Student: The target is NirD, the small subunit of nitrite reductase, with this sequence: MTVTTVENAPTATPTATPTAAPGRAAGPVHAPVEVRVGDGWAAVCGLADLVPGRGVAALLPDGRQIAVFRDRSGRTYAISNRDPFTGAQVLSRGLLGSAQGRTFVASPLLKQRFELATGRCLDDEEVSVPTYEVRVR

The starting design is an 80-residue minibinder: NREELMEFYKKAEFLAVDENPNFSEFLLLSDGKYYAARTEFYYEEEAYLEEKEDYEPILVYFEIVEILPSQIKGSYKPLR

Predicted complex (target, then binder):
């Protein structure tokens, strides 16, 4: 099966999604990123693993897979990694954006946008994904 | 066509991804066949460089093609 779609030809120089690989943090990351699980917290990655604009997938102790993100301002978020439109565990591979002050991740499959703070789909009012409380220690 | 894509993705097993700042390419298995599903996005330079509060990824390209096992790239990294 081959499906090819071109929606928007670039009219401006494409800007690559930033990567932090060459500018890796010097020394070990001291600040674990943790997600609330029951009455406690589970460490899911180091802060250096959260490059702004990129997500990290993590498996919680209870088997749930989550996506953890850091936005341009340094705020951290955790949502389910499952794209509800396809069932695929891919939201951590999505692209961040912001519309009307609402930071979202766009699914890499069909581009549905999920607001990170609430889990609500910006493209379908009846769809949402679970969110998780996250902290940086 | 979008609903056909949703149904295809629902049936497929997502095995691996090859990604860089401009695209994601997923390796899929469905009905005994392998597929490469590639999406390309970019941001308008002004939104990115000027750190505008509002910015959105723009979908440029999307393709799903069946591939042979010998065409599975070594750059794919397992999901999870």
């Amino acid at each position: 099966m081959t499906v090819t779609t071109v929606e928007n030809a670039p009219t401006a120089t494409p800007t690559a999604t930033p990567t932090a690989a060459p500018g890796r943090a010097a020394g070990p990351v001291h600040a674990p990123v943790e997600v609330r699980v029951g009455d406690g917290w589970a460490a899911v990655c180091g802060l250096a693993d959260l490059v702004p604009g990129r997500g990290v997938a993590a498996l919680l102790p209870d088997g749930r897979q989550i996506a953890v993100f850091r936005d341009r301002s340094g705020r951290t978020y955790a949502i389910s990694n499952r794209d509800p439109f396809t069932g695929a565990q891919v939201l951590s591979r999505g692209l961040l954006g912001s519309a009307q002050g609402r930071t979202f991740v766009a699914s890499p499959l069909l581009k549905q946008r999920f607001e990170l703070a609430t889990g609500r789909c910006l493209d379908d009012e009846e769809v949402s994904v679970p969110t998780y409380e996250v902290r940086v220690r | 066509n979008r609903e056909e894509l949703m149904e295809f993705y629902k049936k497929a097993e997502f095995l691996a991804v090859d990604e860089n700042p401009n695209f994601s390419e997923f390796l899929l298995l469905s009905d005994g066949k392998y597929y490469a599903a590639r999406t390309e996005f970019y941001y308008e330079e002004e939104a990115y460089l000027e750190e505008k509060e509002d910015y959105e990824p723009i979908l440029v390209y999307f393709e799903i093609v069946e591939i042979l096992p010998s065409q599975i790239k070594g750059s794919y990294k397992p999901l999870r």

How does it sit on the target?

Tutor: Nothing here is measured in a lab; the structures and each mutation's effect are computed. The binder's first helix and first two strands cover a largely hydrophobic patch around target Val90, Leu109 and Leu110. A binder loop follows target Leu95 through Gly101, and the fourth strand pairs with the target's N-terminal stretch. Each round mutates the template, meaning the best design so far.

Student: Binder Tyr55, in that loop, rests against target Arg72, Gly97 and Ser98. Does Tyr55→Gln give stronger predicted binding than the template?

Tutor: No, predicted binding weakens. Glutamine keeps the backbone pairing with target Ser98 and hydrogen-bonds to Arg72, but stops packing against Gly97 and Ser98. A broad ring probably covers this surface better.

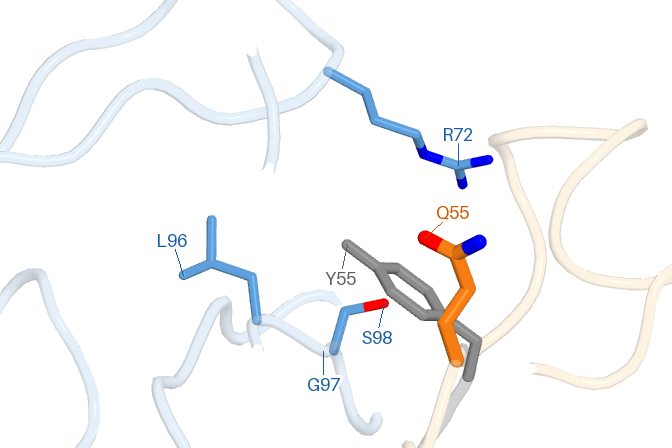
Tyr55→Gln near target Arg72, Gly97 and Ser98, with the old side chain gray, the new one orange and target residues blue. These views use one predicted model apiece and draw its polar contacts as dashes; the description keeps to bonds found in a majority of the models.

Student: Binder Tyr43, a loop residue, hydrogen-bonds to the backbone of target Leu96. Where does Tyr43→Phe land relative to the template?

Tutor: Below it in the predictions. Phenylalanine only grazes target Gly53 and Leu96. It keeps the ring but lacks the hydroxyl, so the missing hydrogen bond is the likely cost.

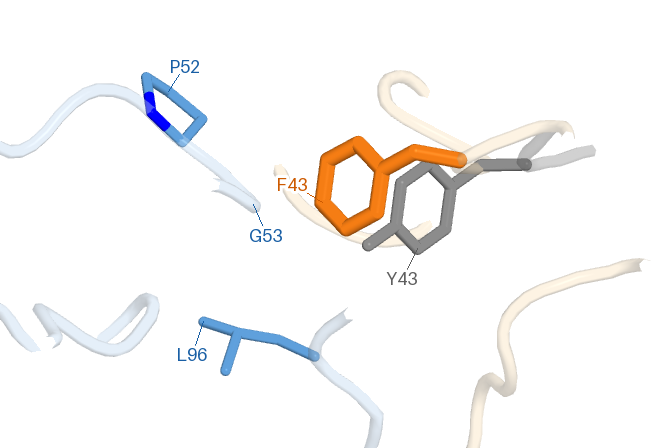
Tyr43→Phe near target Pro52, Gly53 and Leu96, with the old binder laid onto the new pose.

Student: Binder Glu63, on the fourth strand, just brushes target Val3 and Thr4. Should I expect Glu63→Lys to leave binding intact, or change it?

Tutor: Expect it to stay about intact. Lysine finds no lasting contact, and the pose shifts. The glutamate apparently contributes little here, which would explain why reversing its charge is tolerated. The template keeps Glu63.

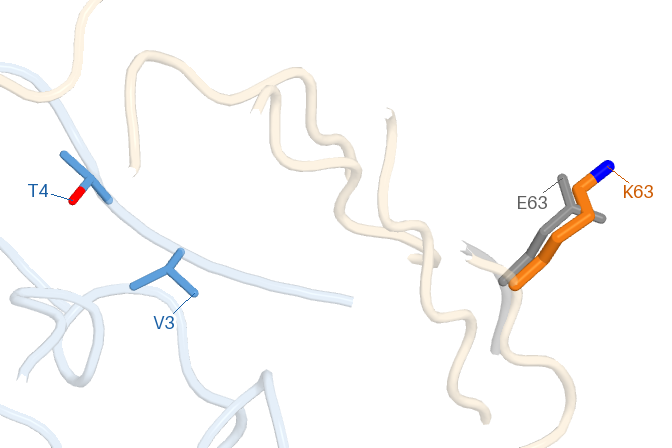
Glu63→Lys beside target Val3 and Thr4.

Student: Binder Pro57, just before that strand, sits against target Leu95 and Phe104. Does Pro57→Asn help or hurt?

Tutor: It hurts predicted binding badly. No reliable pose emerges, so I can't describe new contacts. Proline offers a nonpolar ring to two hydrophobic neighbours and restrains the loop's backbone; a flexible, polar asparagine plausibly gives up both benefits.

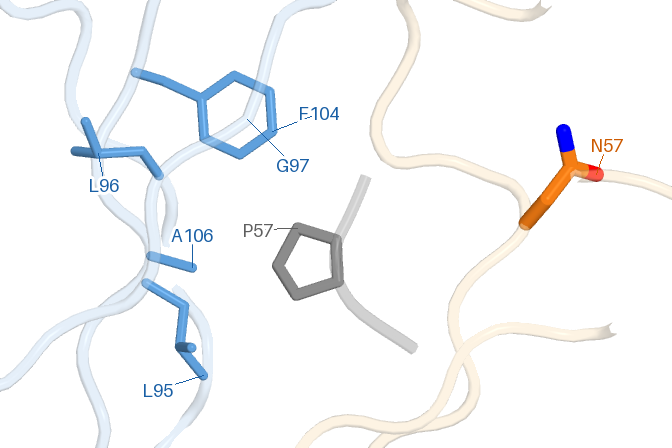
Pro57→Asn near target Leu95 and Phe104, with the variant laid onto the earlier design's pose.

Student: Binder Tyr43 still has its bond to the backbone of target Leu96. Does Tyr43→Val bring stronger predicted binding?

Tutor: No, it is predicted to weaken. Valine makes only glancing contact with target Thr15 and Leu96. Its short, nonpolar side chain cannot supply the hydrogen bond, which probably explains the drop.

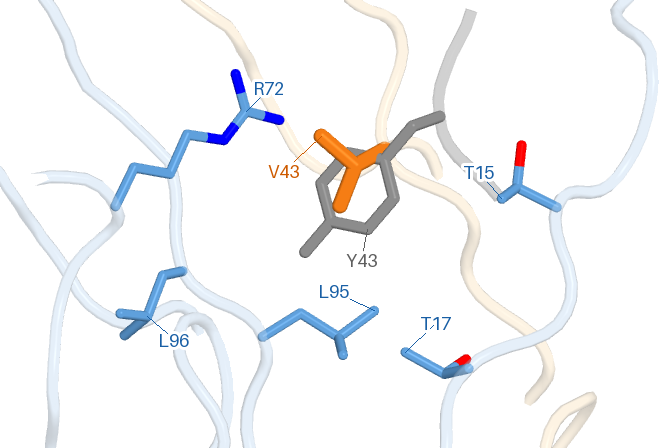
Tyr43→Val near target Thr15, Leu95 and Leu96.

Student: Arg80, the binder's C-terminal residue, hardly meets target Leu59 and Gln65. Where does Arg80→Leu land against the template?

Tutor: Above it in predicted binding, so Leu80 is carried forward. Leucine settles against target Ala57, Ala58, Leu59 and Gln65, and the backbone of binder Leu79 gains a hydrogen bond to target Arg93. This mostly nonpolar patch seems to suit a compact hydrophobic group better than a long, charged one.

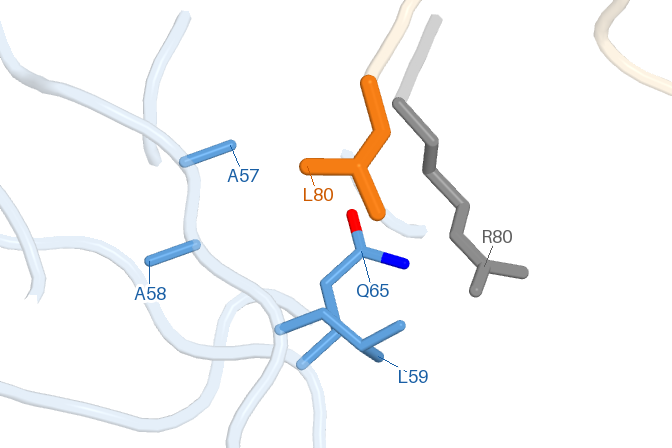
Arg80→Leu beside target Ala57, Ala58, Leu59 and Gln65.

Student: Binder Lys10, in the first helix, leans on target Thr86. Should I expect Lys10→Arg to preserve binding or change it?

Tutor: Preserve it, by the predictions. Arginine keeps that contact and adds a hydrogen bond to the backbone of target Phe85, while some contacts elsewhere disappear. Either long, positive side chain seems adequate, and Lys10 stays.

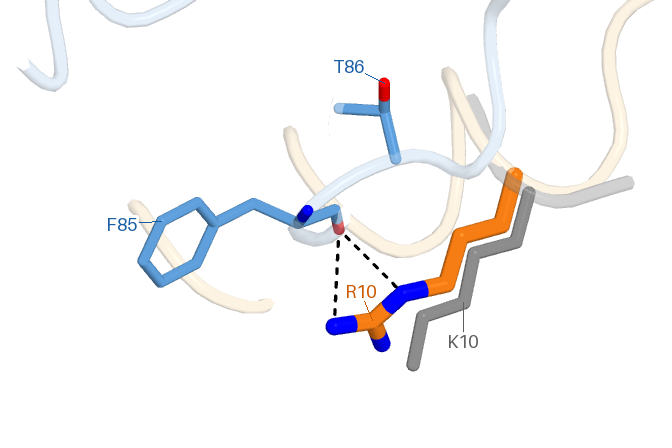
Lys10→Arg beside target Phe85 and Thr86.

Student: Binder Leu80 now covers target Ala57, Ala58, Leu59 and Gln65. Does Leu80→Gly help or hurt?

Tutor: It hurts computed binding. Glycine has no stable hold on the target, and the bond from binder Leu79 to target Arg93 goes too. That suggests leucine's own packing matters, beyond simply removing arginine's charge.

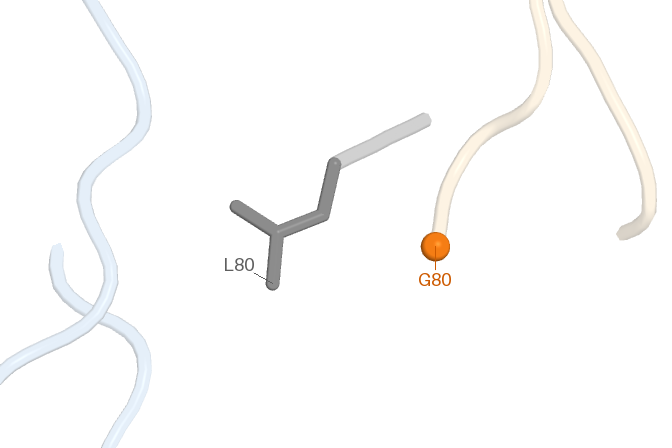
Leu80→Gly, with the old binder laid onto the new pose and no target residue close enough to draw.

Student: Binder Tyr9, in the first helix, nestles among target Thr86, Leu109 and Leu110. Does Tyr9→Phe strengthen predicted binding?

Tutor: No, the prediction roughly matches the template, which keeps Tyr9. Phenylalanine touches the same residues, so the ring appears to do the work. The same substitution costs something at binder position 43, where the hydroxyl has a partner on the target.

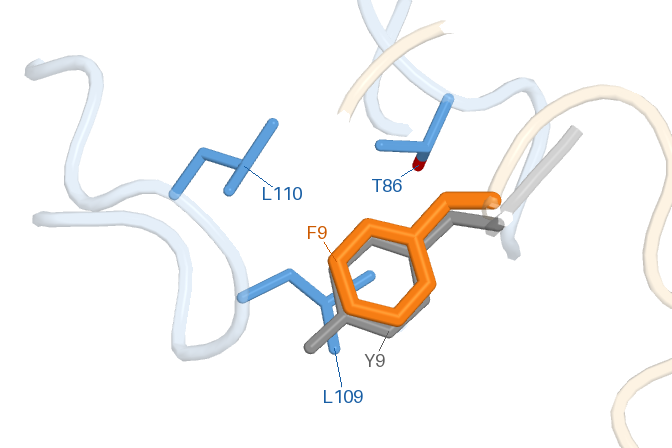
Tyr9→Phe among target Thr86, Leu109 and Leu110.

Student: Binder Asn20, on the first strand, hydrogen-bonds through its backbone to target Arg54. Where does Asn20→Gly land?

Tutor: Above the template in the predictions, and Gly20 is carried forward. The bond to target Arg54 remains. Elsewhere, binder Phe41 meets target Thr17, binder Ala47 bonds to target Arg72, and binder Leu59 pairs backbones with target Asn8. Glycine's backbone freedom may let the binder settle better, though the local contact doesn't explain the gain.

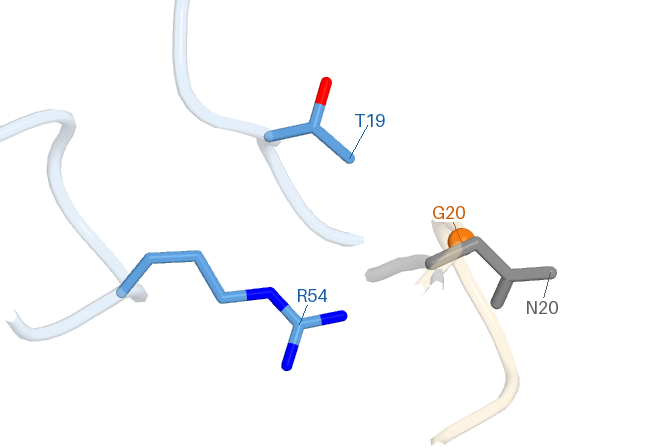
Asn20→Gly near target Thr19 and Arg54.

Student: In this template, binder Tyr43 touches target Thr17 as well as bonding to Leu96. Should I expect Tyr43→Val to leave binding intact here, or change it?

Tutor: Expect a change for the worse. Valine merely skims target Pro14, and both of tyrosine's contacts vanish. The preference for tyrosine holds in two backgrounds, probably because of its reach and hydroxyl.

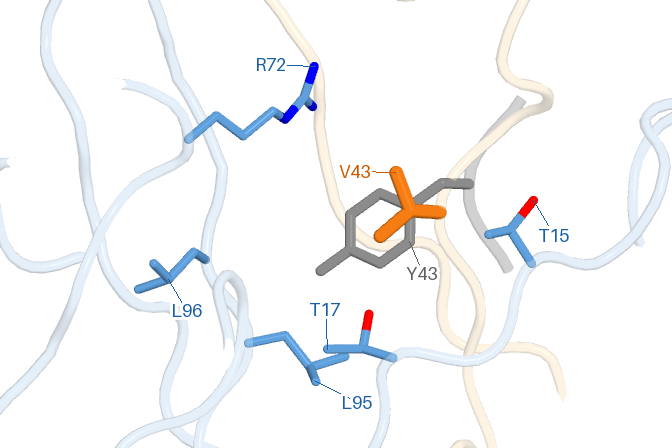
Tyr43→Val near target Thr17, Arg72 and Leu96.

Student: Binder Phe8, in the first helix, lies against target Met1. Does Phe8→Tyr help or hurt?

Tutor: It hurts modelled binding. Tyrosine makes no consistent target contact, and the binder's fourth strand loses contacts with target Thr4 and Asn8. A hydroxyl is costly to bury without a partner, so it may fit poorly beside the nonpolar methionine.

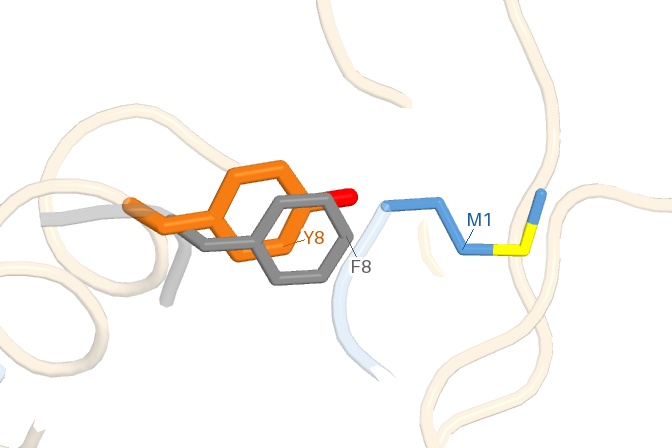
Phe8→Tyr near target Met1.

Student: Binder Tyr55 still lies across target Arg72, Gly97 and Ser98. Does Tyr55→Phe bring stronger predicted binding?

Tutor: No, it is predicted to be about level, so Tyr55 stays. Phenylalanine retains all that packing and the backbone pairing with target Ser98. Taken with the glutamine round, this suggests that the ring matters and the hydroxyl is optional.

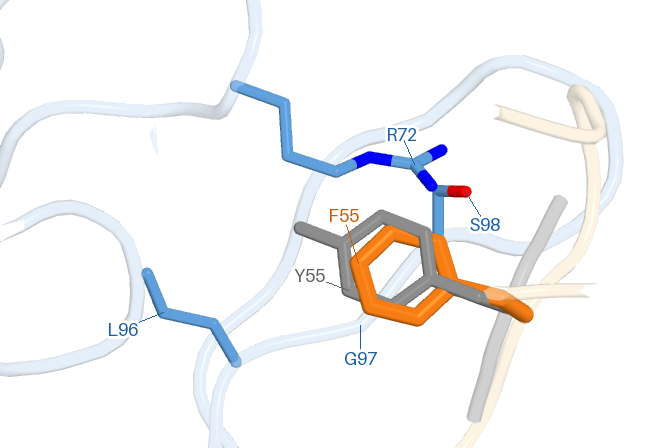
Tyr55→Phe beside target Arg72, Gly97 and Ser98.

Student: With binder Tyr43 touching target Thr17 and bonding to Leu96, where does Tyr43→Gly land relative to the template?

Tutor: Far below it in the predictions. Glycine keeps no regular contact with the target, the pose shifts, and binder Gly20 loses its bond to target Arg54. New contacts elsewhere don't compensate. Removing the whole side chain probably both releases an anchor and loosens the loop.

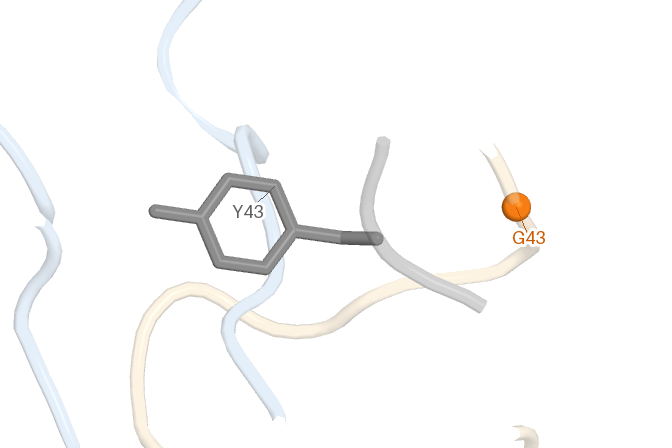
Tyr43→Gly, with the old binder laid onto the new pose and no target residue near enough to show.

Student: Binder Gly20 has that backbone bond to target Arg54 in the template. Should I expect Gly20→Trp to leave binding alone or change it?

Tutor: Change it for the worse, as predicted. The bond survives, but neighbouring binder Glu19 stops packing against target Arg54, and binder Pro21 loses its bond to target Thr17. With glycine ahead of both asparagine and tryptophan, small size or flexibility seems favored.

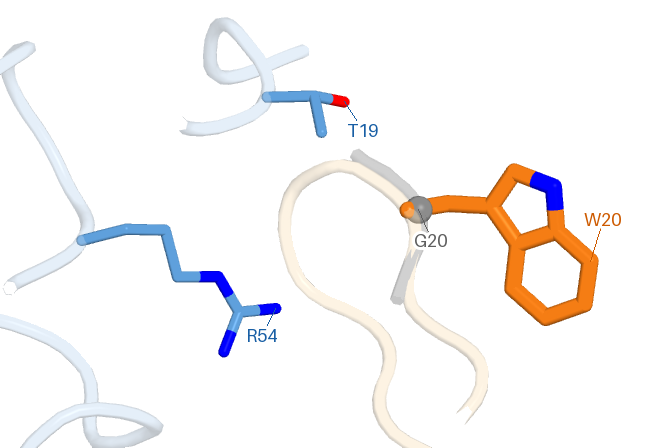
Gly20→Trp near target Thr19 and Arg54.

Student: Binder Ser24, on the second strand, has no persistent contact with the target. Does Ser24→Ile help or hurt?

Tutor: It helps predicted binding, and Ile24 joins the template. Isoleucine reaches target Arg93, although some contacts with target Arg54 and Thr17 drop away. Arginine has a nonpolar stem that isoleucine could cover, and branching near the backbone suits strands; either may contribute.

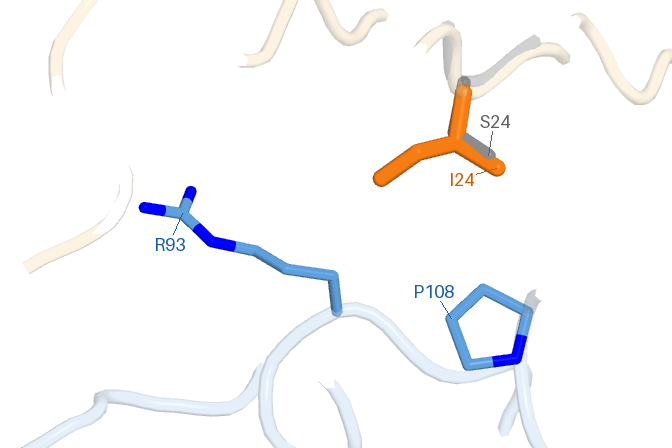
Ser24→Ile near target Arg93 and Pro108.

Student: Binder Glu66, on the fourth strand, lightly touches target Met1 and Thr2. Does Glu66→Lys give stronger predicted binding?

Tutor: No, the prediction is on par with the template, which keeps Glu66. Lysine finds no steady partner, and a few contacts elsewhere lapse without evident cost. As at binder position 63, charge seems unimportant where the side chain is scarcely engaged.

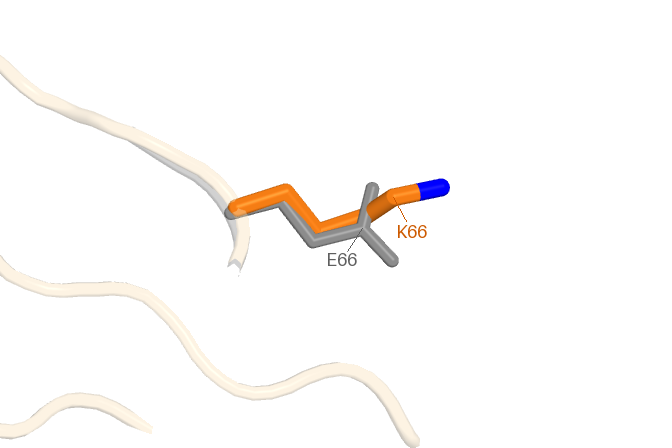
Glu66→Lys, with no target residue close enough to draw.

Student: Binder Asp54, in a loop, rests against target Ser98 and Ala99, hydrogen-bonding to Ser98 and the backbone of Gln100 and Gly101. Where does Asp54→Tyr land?

Tutor: Below the template in predicted binding. Tyrosine touches target Ala99 but makes none of those bonds. A small carboxylate can accept hydrogen bonds from closely spaced backbone groups, an arrangement that a bulky ring probably cannot reproduce.

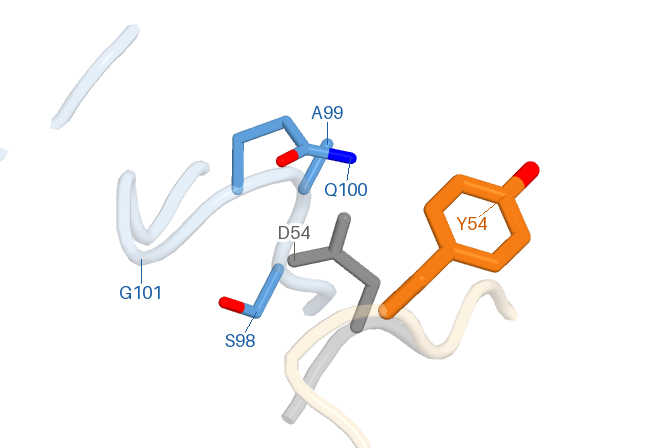
Asp54→Tyr beside target Ser98, Ala99, Gln100 and Gly101.

Student: Which design ranks best overall?

Tutor: The one combining Asn20→Gly, Ser24→Ile and Arg80→Leu. Its predicted binding is far better than the starting design's, and its interface is modelled with confidence. Its sequence is: NREELMEFYKKAEFLAVDEGPNFIEFLLLSDGKYYAARTEFYYEEEAYLEEKEDYEPILVYFEIVEILPSQIKGSYKPLL

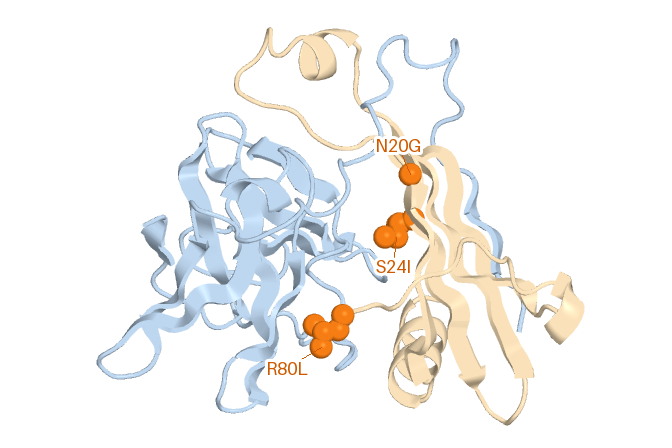
The whole final complex, with the target pale blue, the binder pale orange and the side chains that differ from the start as orange spheres.

Student: So what does this target want from a binder?

Tutor: The predictions favor well-fitted binder loops along target Leu95 through Gly101: Tyr43 with its hydroxyl, Asp54 for hydrogen bonds, an aromatic ring at 55 and proline at 57. Elsewhere on the binder, they favor hydrophobic Leu80 and Ile24, glycine at 20, phenylalanine at 8, and either phenylalanine or tyrosine at 9.

The modelled interface also includes hydrophobic packing by binder Phe14 and Phe26, salt bridges from binder Glu19 and Glu56 to target arginines, and backbone pairing along the fourth strand, though no round isolates those. Binder positions 63 and 66 tolerate a charge reversal, and 10 takes lysine or arginine.

Above all, the predictions argue against glycine at binder position 43 and asparagine at 57. They also disfavor phenylalanine or valine at 43, bulky rings at 20 or 54, a hydroxyl at 8, and stripping away the packing at 55 or 80.